Student: The target is a PD-(D/E)XK nuclease family transposase from Desulfotomaculaceae.

Target sequence: MLYLNNLEGKEMEAIAMENPGIKKALTIEQIFLKDKKERRLYELREKAYRDELSALAGARAEGEARGEARGRQEAICKYLEARFGDASLGLQEKVRQYNELEKLDMLINKIYTAASLEEAGAIINGI

Starting nanobody, numbered sequentially along the chain: QVQLQESGGGLVQPGGSLRLSCAASGSVSSILAMGWYRQAPGKQREQVATINKRGKAYYADSVKGRFTISRDNAKNTVYLQMNSLKPEDTAVYYCNAQYDDSYGDWRQSWGQGTQVTVSS

Computed backbone of the complex, before any changes:
Amino acid sequence: MLYLNNLEGKEMEAIAMENPGIKKALTIEQIFLKDKKERRLYELREKAYRDELSALAGARAEGEARGEARGRQEAICKYLEARFGDASLGLQEKVRQYNELEKLDMLINKIYTAASLEEAGAIINGI
Amino acid sequence: QVQLQESGGGLVQPGGSLRLSCAASGSVSSILAMGWYRQAPGKQREQVATINKRGKAYYADSVKGRFTISRDNAKNTVYLQMNSLKPEDTAVYYCNAQYDDSYGDWRQSWGQGTQVTVSS
């Protein structure tokens, strides 16, 4: 969804170049827009529609990434609580500060190697 | 950096009460959690009570219902109210803070400890 308006433009051009029937149809439509005012209004409506779709796609993608980060943070915090108990509460607050999925995935892969709360802290500091 | 100053320990009879205080100074806005640990002679240091920066408190099972941790944000101080004290509560009590240092790294700071003795 995030790429719809930008990819729509590029995909429409690519389809038109590879499909003469579609290219001809697009050209005929442009020819029938004889009034410069009507052509400009058509172009503005199409841009507004594409801008709205792009904004909705961006908001959804941002929310999905945020939810995935929250899920990983929660998994790590539950592990720390199970392994180290309430002594890990400050370290859990630190984990909740990381929102980058790549760093959270690296942390998930490494955190099981910690033998102590201090080692867990060093691993988290190193991300 | 975060520095911790404990106070309030002492000698008390079984069933008595004490209130421990821990004043934090330095980079106090970077504190993620504060808490109390204790160590009795011949035993390992154990967590007693911890409070996170959102104000949620957690307790060791051995002290639930008798001890209360609280925080005064204006004074950057945490308190441990200890009621119904028992001889097995006798220990050195240490204040602990978990915080972000100036590089963004998680660190711990410890107080010097305050003795609590519960004895007839």
């Amino acid at each position: 969804m995030l790429y719809l308006n930008n990819l729509e433009g590029k995909e429409m051009e690519a389809i038109a170049m590879e499909n003469p029937g579609i290219k001809k149809a697009l050209t005929i439509e442009q020819i029938f827009l004889k009034d410069k005012k009507e052509r400009r209004l058509y172009e503005l409506r199409e841009k507004a529609y594409r801008d709205e779709l792009s904004a909705l796609a961006g908001a959804r993608a941002e929310g999905e990434a945020r939810g995935e980060a929250r899920g990983r943070q929660e998994a790590i915090c539950k592990y720390l609580e199970a392994r180290f108990g309430d002594a890990s509460l400050g370290l859990q607050e630190k984990v909740r500060q990381y929102n980058e999925l790549e760093k959270l995935d690296m942390l998930i892969n490494k955190i099981y190697t910690a033998a102590s709360l201090e080692e867990a802290g060093a691993i988290i500091n190193g991300i | 950096q975060v520095q911790l100053q404990e106070s309030g320990g002492g000698l008390v009879q079984p069933g008595g009460s004490l209130r421990l205080s821990c004043a934090a100074s330095g980079s106090v806005s970077s504190i993620l959690a504060m808490g109390w640990y204790r160590q009795a002679p011949g035993k390992q240091r154990e967590q007693v009570a911890t409070i996170n920066k959102r104000g949620k408190a957690y307790y060791a099972d051995s002290v639930k219902g008798r001890f209360t941790i609280s925080r005064d944000n204006a004074k950057n101080t945490v308190y441990l109210q200890m009621n119904s004290l028992k001889p097995e509560d006798t220990a050195v009590y240490y204040c602990n803070a978990q915080y972000d240092d100036s590089y963004g790294d998680w660190r711990q700071s410890w107080g010097q400890g305050t003795q609590v003795t519960v004895s007839s």

Tutor: Every structure and outcome here is a computed prediction, untested by experiment.

Student: The first mutant is R107G, in the binder's CDR3. The arginine only grazes the target's N125. What happens?

Tutor: Predicted affinity falls, so we keep the starting design. The glycine has no lasting contact with the target. So little contact is lost that the cause may lie within the binder, where glycine could make the loop more flexible.

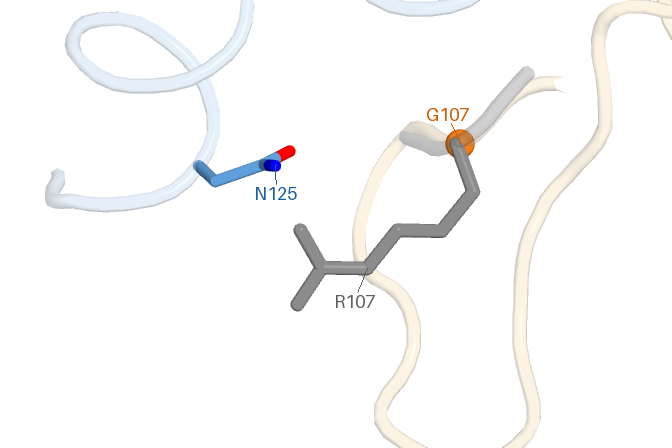
R107G beside the target's N125, with the old side chain gray, the new one orange and target residues blue. The close-ups each come from a single predicted structure, whose polar contacts are dashed; only those that persist from model to model count as bonds in the text.

Student: What about Y59L in CDR2 with G104T in CDR3? Y59 brushes the target's D86, and the backbone of G104 hydrogen-bonds to the target's K94.

Tutor: The pair is computed to be unfavorable. T104 keeps the backbone bond, while L59 sits clear of the target. The binder's Q47 and N52 pick up contacts with D86 and E93 respectively, and its Y37 leaves A87. These shifts don't single out a culprit.

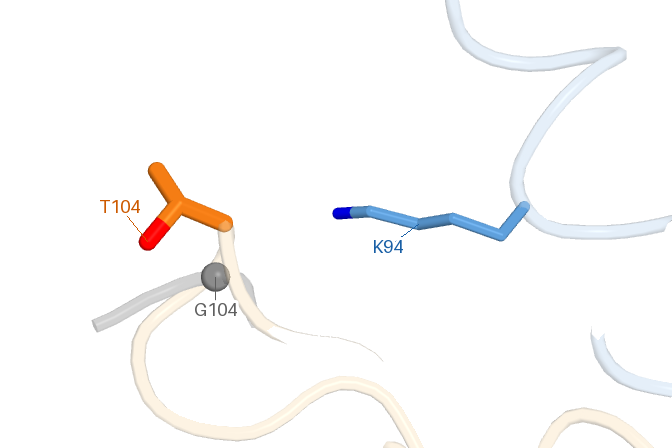
G104T with the target's K94.

Student: Next are K53R in CDR2 and D100Y in CDR3. K53 rests against the target's E93, while D100 forms a salt bridge with K94 and a hydrogen bond to Q97.

Tutor: Predicted affinity drops. R53 gains a salt bridge to E93, but Y100 gives up the aspartate's interactions, instead lying against K94 and bonding to its backbone. The binder also loses packing on A87 and L89. The new charge pair may not make up for all this, though the swaps can't be judged separately here.

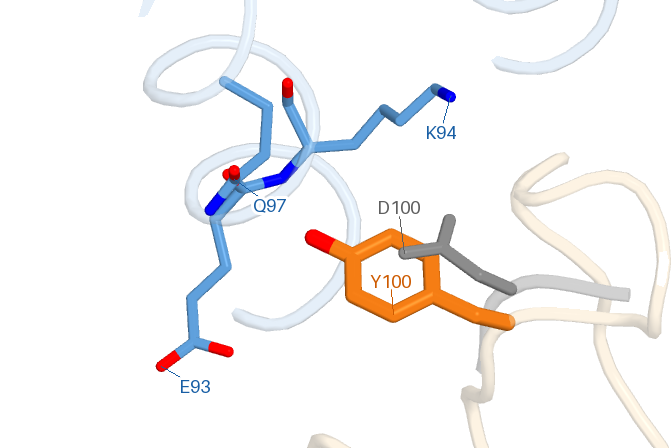
D100Y with the target's E93, K94 and Q97.

Student: Suppose we combine Q98F and R107Y in CDR3. Q98 lies against the target's G90 and hydrogen-bonds to the backbone of A87, G90 and L91. R107 has just that light touch on N125.

Tutor: Predicted affinity falls sharply, and no reliable binding arrangement emerges. There are no new contacts to read, but phenylalanine cannot make the hydrogen bonds of glutamine's amide. That is a plausible cause, although R107Y may contribute.

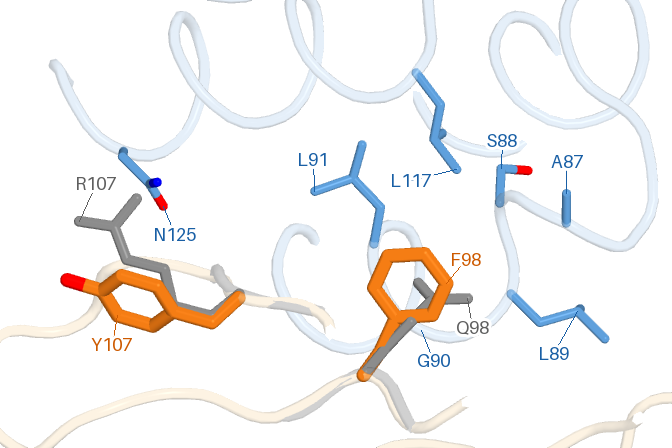
Q98F and R107Y, overlaid on the earlier design's pose, near the target's A87 to L91, L117 and N125.

Student: And S102I with D105N, also in CDR3? S102 has no regular partner on the target, and D105 sits against its N125.

Tutor: Predicted affinity rises, making this the best design so far, and both swaps carry forward. I102 stays off the target and N105 still meets N125. Elsewhere, the binder's L32 reaches K94 and its N52 packs and hydrogen-bonds with E93, while Y37 leaves A87. Removing a negative charge might help near this acidic surface, or the loop may settle differently. Neither swap can claim the gain alone.

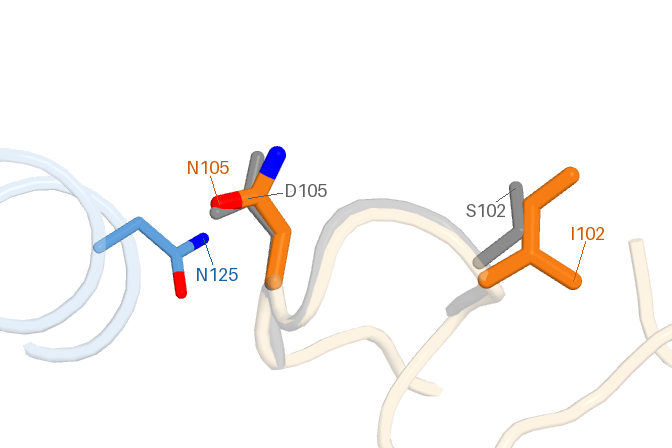
D105N and S102I, with the target's N125.

Student: From that design, take S30N in CDR1 and N105D. S30 skims the target's Q97, and N105 leans on N125.

Tutor: This combination is computed to be unfavorable. N30 makes no persistent contact, and D105 remains against N125. The binder's Y37 returns to A87, but N52 loses its packing on E93. That fits a preference for neutral asparagine at 105, without excluding a cost from S30N.

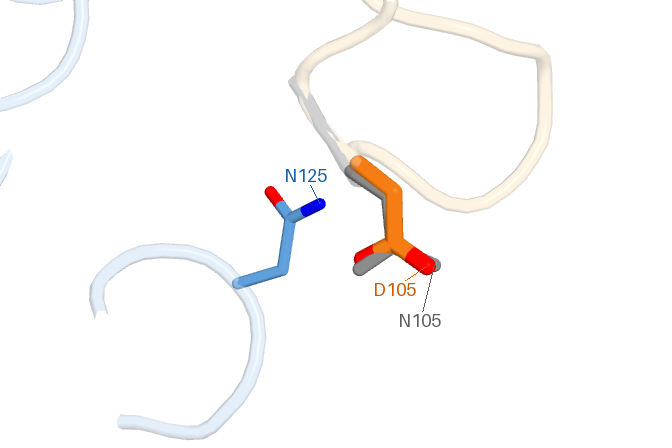
N105D with the target's N125.

Student: How do R54K in CDR2 and W106F in CDR3 fare? R54 forms a salt bridge with the target's E93, close to the like-charged R96. W106 lies across L91, K94, L117, E118 and G121, with its backbone bonded to N125.

Tutor: There is a large fall in predicted affinity. K54 loses hold of the target despite keeping the charge. F106 retains the backbone bond and some packing but no longer reaches L117 or E118. The binder's Q108 also loses its hydrogen bond to E118, though Y37 regains A87. Both replacements are chemically conservative, yet each seems to lack the reach or shape of the original.

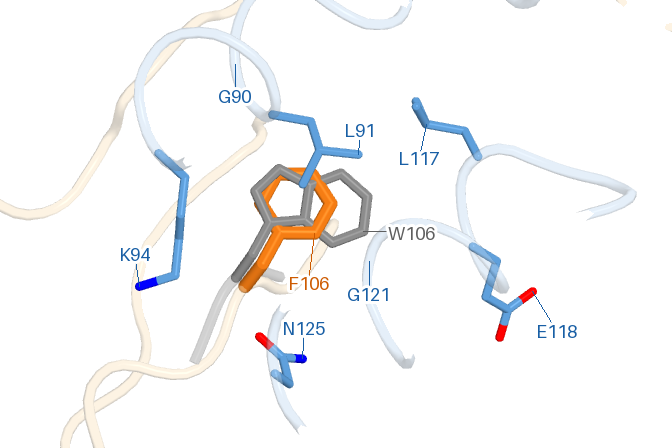
W106F among the target's G90, L91, K94, L117, E118, G121 and N125.

Student: What does D100Y do by itself? In the best design so far, D100 both packs and forms a salt bridge with the target's K94, and hydrogen-bonds to Q97.

Tutor: It is computed to be strongly unfavorable, leaving the binder's placement uncertain. A small acid probably suits this spot because it can pair with lysine and accept a hydrogen bond from glutamine. Tyrosine removes the charge and adds bulk. The earlier mutant containing Y100 lost less and could still be placed, so the surrounding sequence may affect the cost.

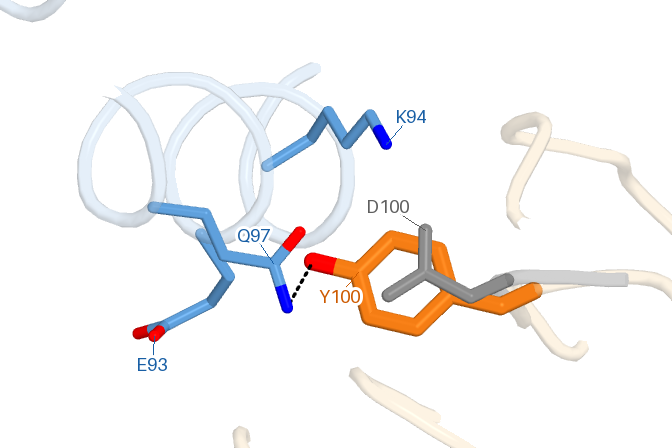
D100Y near the target's E93, K94 and Q97.

Student: Then consider W106Y alone. The tryptophan covers the target's L91, K94, L117, E118 and G121, and bonds to N125 through its backbone.

Tutor: Predicted affinity falls steeply. Y106 keeps L91, G121 and the backbone bond, but loses K94, L117 and E118. The binder's Q108 lets go of E118, and N52 no longer packs on E93. As with phenylalanine, a single ring appears too small for a patch that tryptophan's fused rings can span.

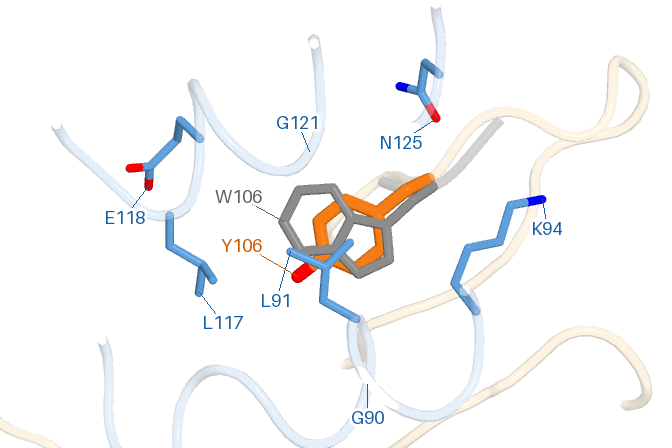
W106Y among the target's G90, L91, K94, L117, E118, G121 and N125.

Student: In CDR1, L32 nestles against the target's G90, E93 and K94. What comes of L32D?

Tutor: The swap is computed to be very unfavorable, and the complex can't be modelled with confidence. Leucine probably fits the exposed helix surface at G90 and the hydrocarbon parts of the neighboring side chains. Aspartate would put a water-loving charge there, beside the similarly charged E93.

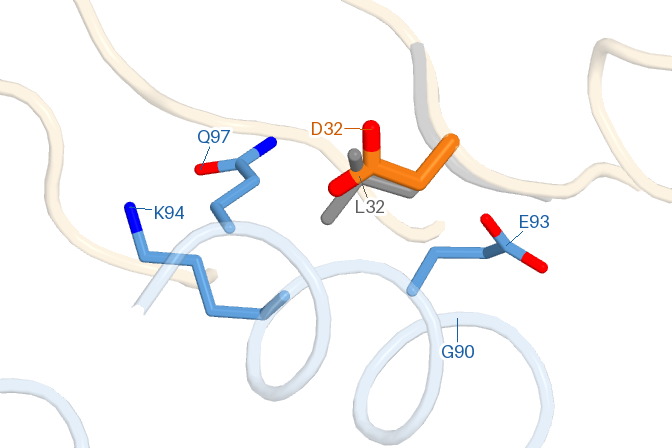
L32D, overlaid on the earlier design's pose, with the target's G90, E93, K94 and Q97.

Student: How about N105Y, where the asparagine rests on the target's N125?

Tutor: Predicted affinity goes down. Y105 still touches N125 but finds no additional partner, and the binder's N52 loses its packing on E93. The larger ring seems to buy nothing, though the contacts don't clearly explain the loss.

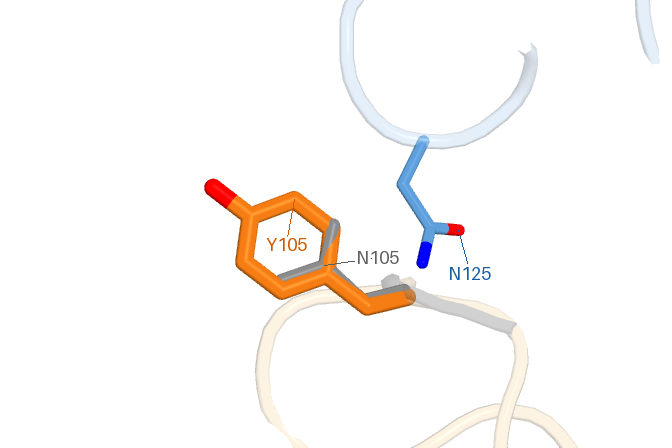
N105Y with the target's N125.

Student: Now N52S in CDR2 comes with Q98M. N52 packs and hydrogen-bonds with the target's E93. Q98 sits on G90 and bonds to the backbone of A87, G90 and L91.

Tutor: Together they bring a severe drop in predicted affinity, with no trustworthy model of the complex. Methionine is about the size of glutamine but lacks its amide, and serine may be too short to reach E93. Either loss could matter.

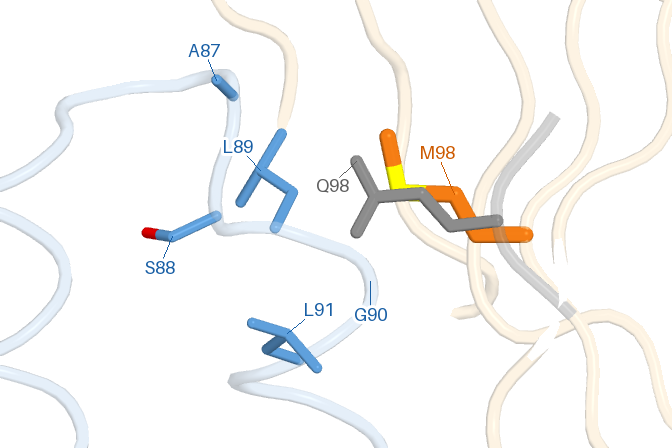
Q98M with the target's A87, S88, L89, G90 and L91.

Student: What of S30A and A33I, both in CDR1? S30 lightly touches the target's Q97, and A33 only just meets L89 and G90.

Tutor: They are computed to be unfavorable. A30 has no steady partner. I33 does pack on L89 and G90, but the binder's T50 comes off L89, and L32 and N52 lose their packing on E93. The branched side chain may crowd its neighbors away from the target, although S30A could share the blame.

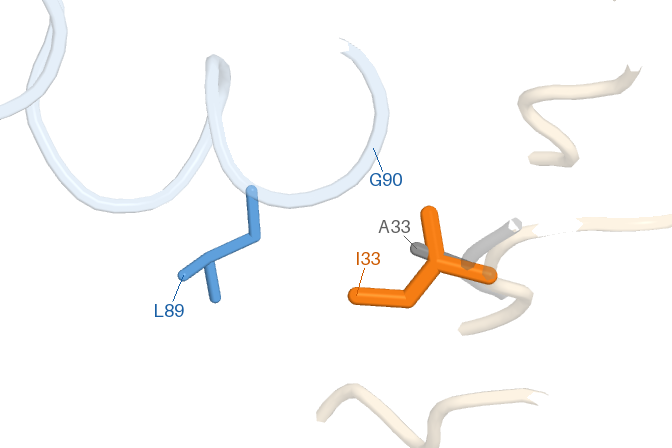
A33I with the target's L89 and G90.

Student: Take Q98G with N105Y. Again Q98 holds the target's backbone at A87, G90 and L91, and N105 touches N125.

Tutor: Predicted affinity plunges, and no dependable pose is found. N105Y alone cost less and kept a pose, so Q98G likely accounts for the extra damage. Mutants with an aromatic ring, a similar-sized chain or no side chain at 98 all fare badly, which points to the missing amide.

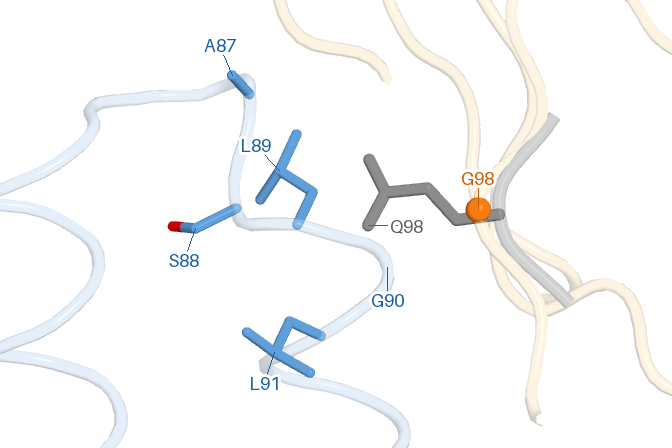
Q98G, overlaid on the earlier design's pose, with the target's A87 to L91.

Student: And V28I in CDR1? The valine makes no sustained contact with the target.

Tutor: This swap is computed to be favorable and joins S102I and D105N in the best design so far. I28 doesn't engage the target either, and the only contact change is that the binder's D100 stops packing on K94. The contacts don't explain the gain, though the extra carbon might help support the loop.

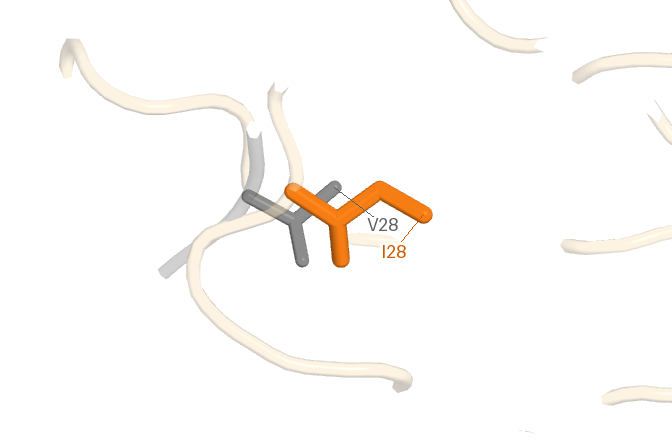
V28I, with no target residue near enough to be drawn.

Student: On that background, what does L32N do? The leucine now lies against the target's G90 and E93.

Tutor: Predicted affinity falls a long way, even though N32 touches the same residues. Asparagine is neutral, so charge repulsion can't be the whole story behind L32D. The shared explanation is probably that this site favors a nonpolar side chain, since polar groups pay a price for shedding water.

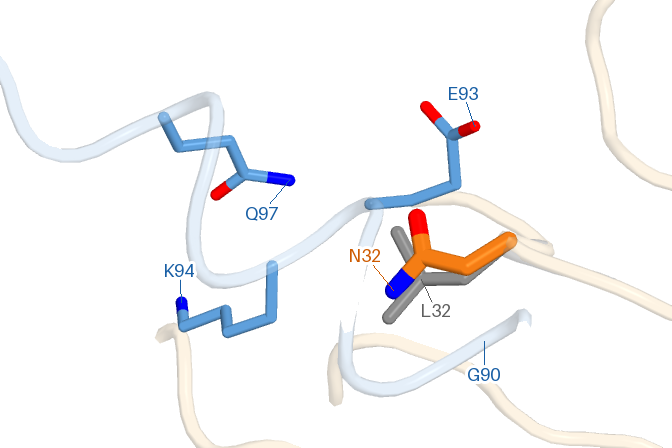
L32N with the target's G90, E93, K94 and Q97.

Student: What about Y58A in CDR2 with G104N in CDR3? Y58 packs against the target's L89, and G104 bonds to K94 through its backbone.

Tutor: Predicted affinity rises, and both swaps are kept. A58 sits against D86, while the binder's K56 moves onto L89. N104 preserves the backbone bond and adds a side-chain hydrogen bond to K94, which threonine did not offer. That bond and the repacking around L89 are both plausible contributors, but neither swap is tested alone.

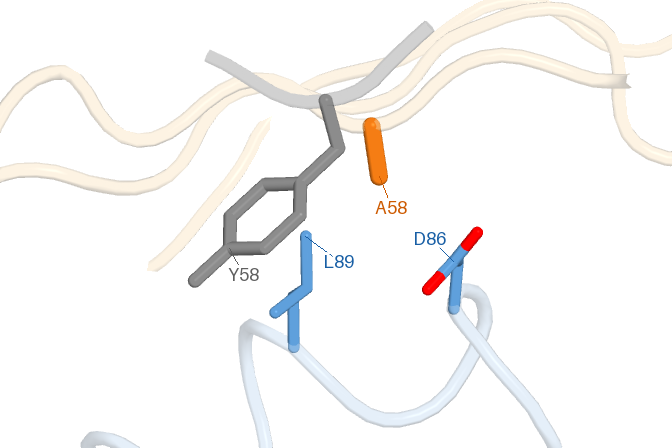
Y58A with the target's D86 and L89.

Student: Which design comes out best overall?

Tutor: That last one, carrying V28I, Y58A, S102I, G104N and D105N. Its predicted affinity is far above the starting design's, and its interface is modelled with confidence.

Final sequence: QVQLQESGGGLVQPGGSLRLSCAASGSISSILAMGWYRQAPGKQREQVATINKRGKAAYADSVKGRFTISRDNAKNTVYLQMNSLKPEDTAVYYCNAQYDDIYNNWRQSWGQGTQVTVSS

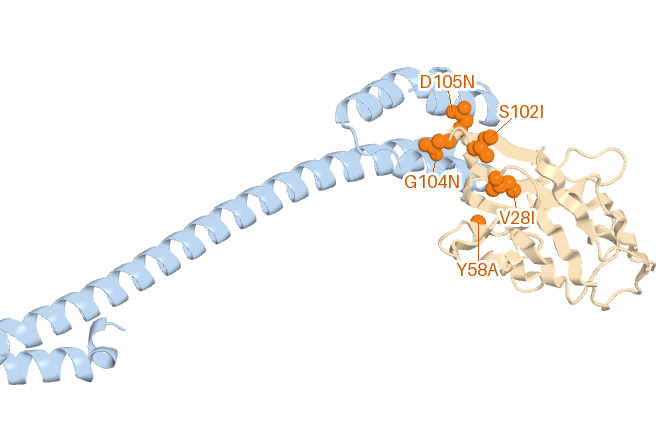
The whole final complex, with the target pale blue, the binder pale orange and side chains that differ from the start as orange spheres.

Student: So what does this target want from a binder?

Tutor: The predictions favor a mix of close packing and well-placed polar groups against its helices at D86 to Q97 and L117 to N125. The clearest preferences are the binder's nonpolar L32 over G90 and E93, acidic D100 beside K94 and Q97, and broad W106 bridging L91 and K94 to L117, E118 and G121. The amide of Q98 also looks central, gripping the target's backbone around G90.

With less certainty, they favor the binder's N52 and R54 at E93, N104 at K94, N105 at N125 and Q108 at E118. The target's L89 stays covered by the binder's T50 and K56, so a ring at 58 appears dispensable.

They disfavor polar residues at binder position 32, tyrosine at 100 or 105, smaller rings at 106, glycine at 107, loss of the amide at 98 and possibly extra bulk at 33. Positions off the interface, such as 28, are still worth exploring.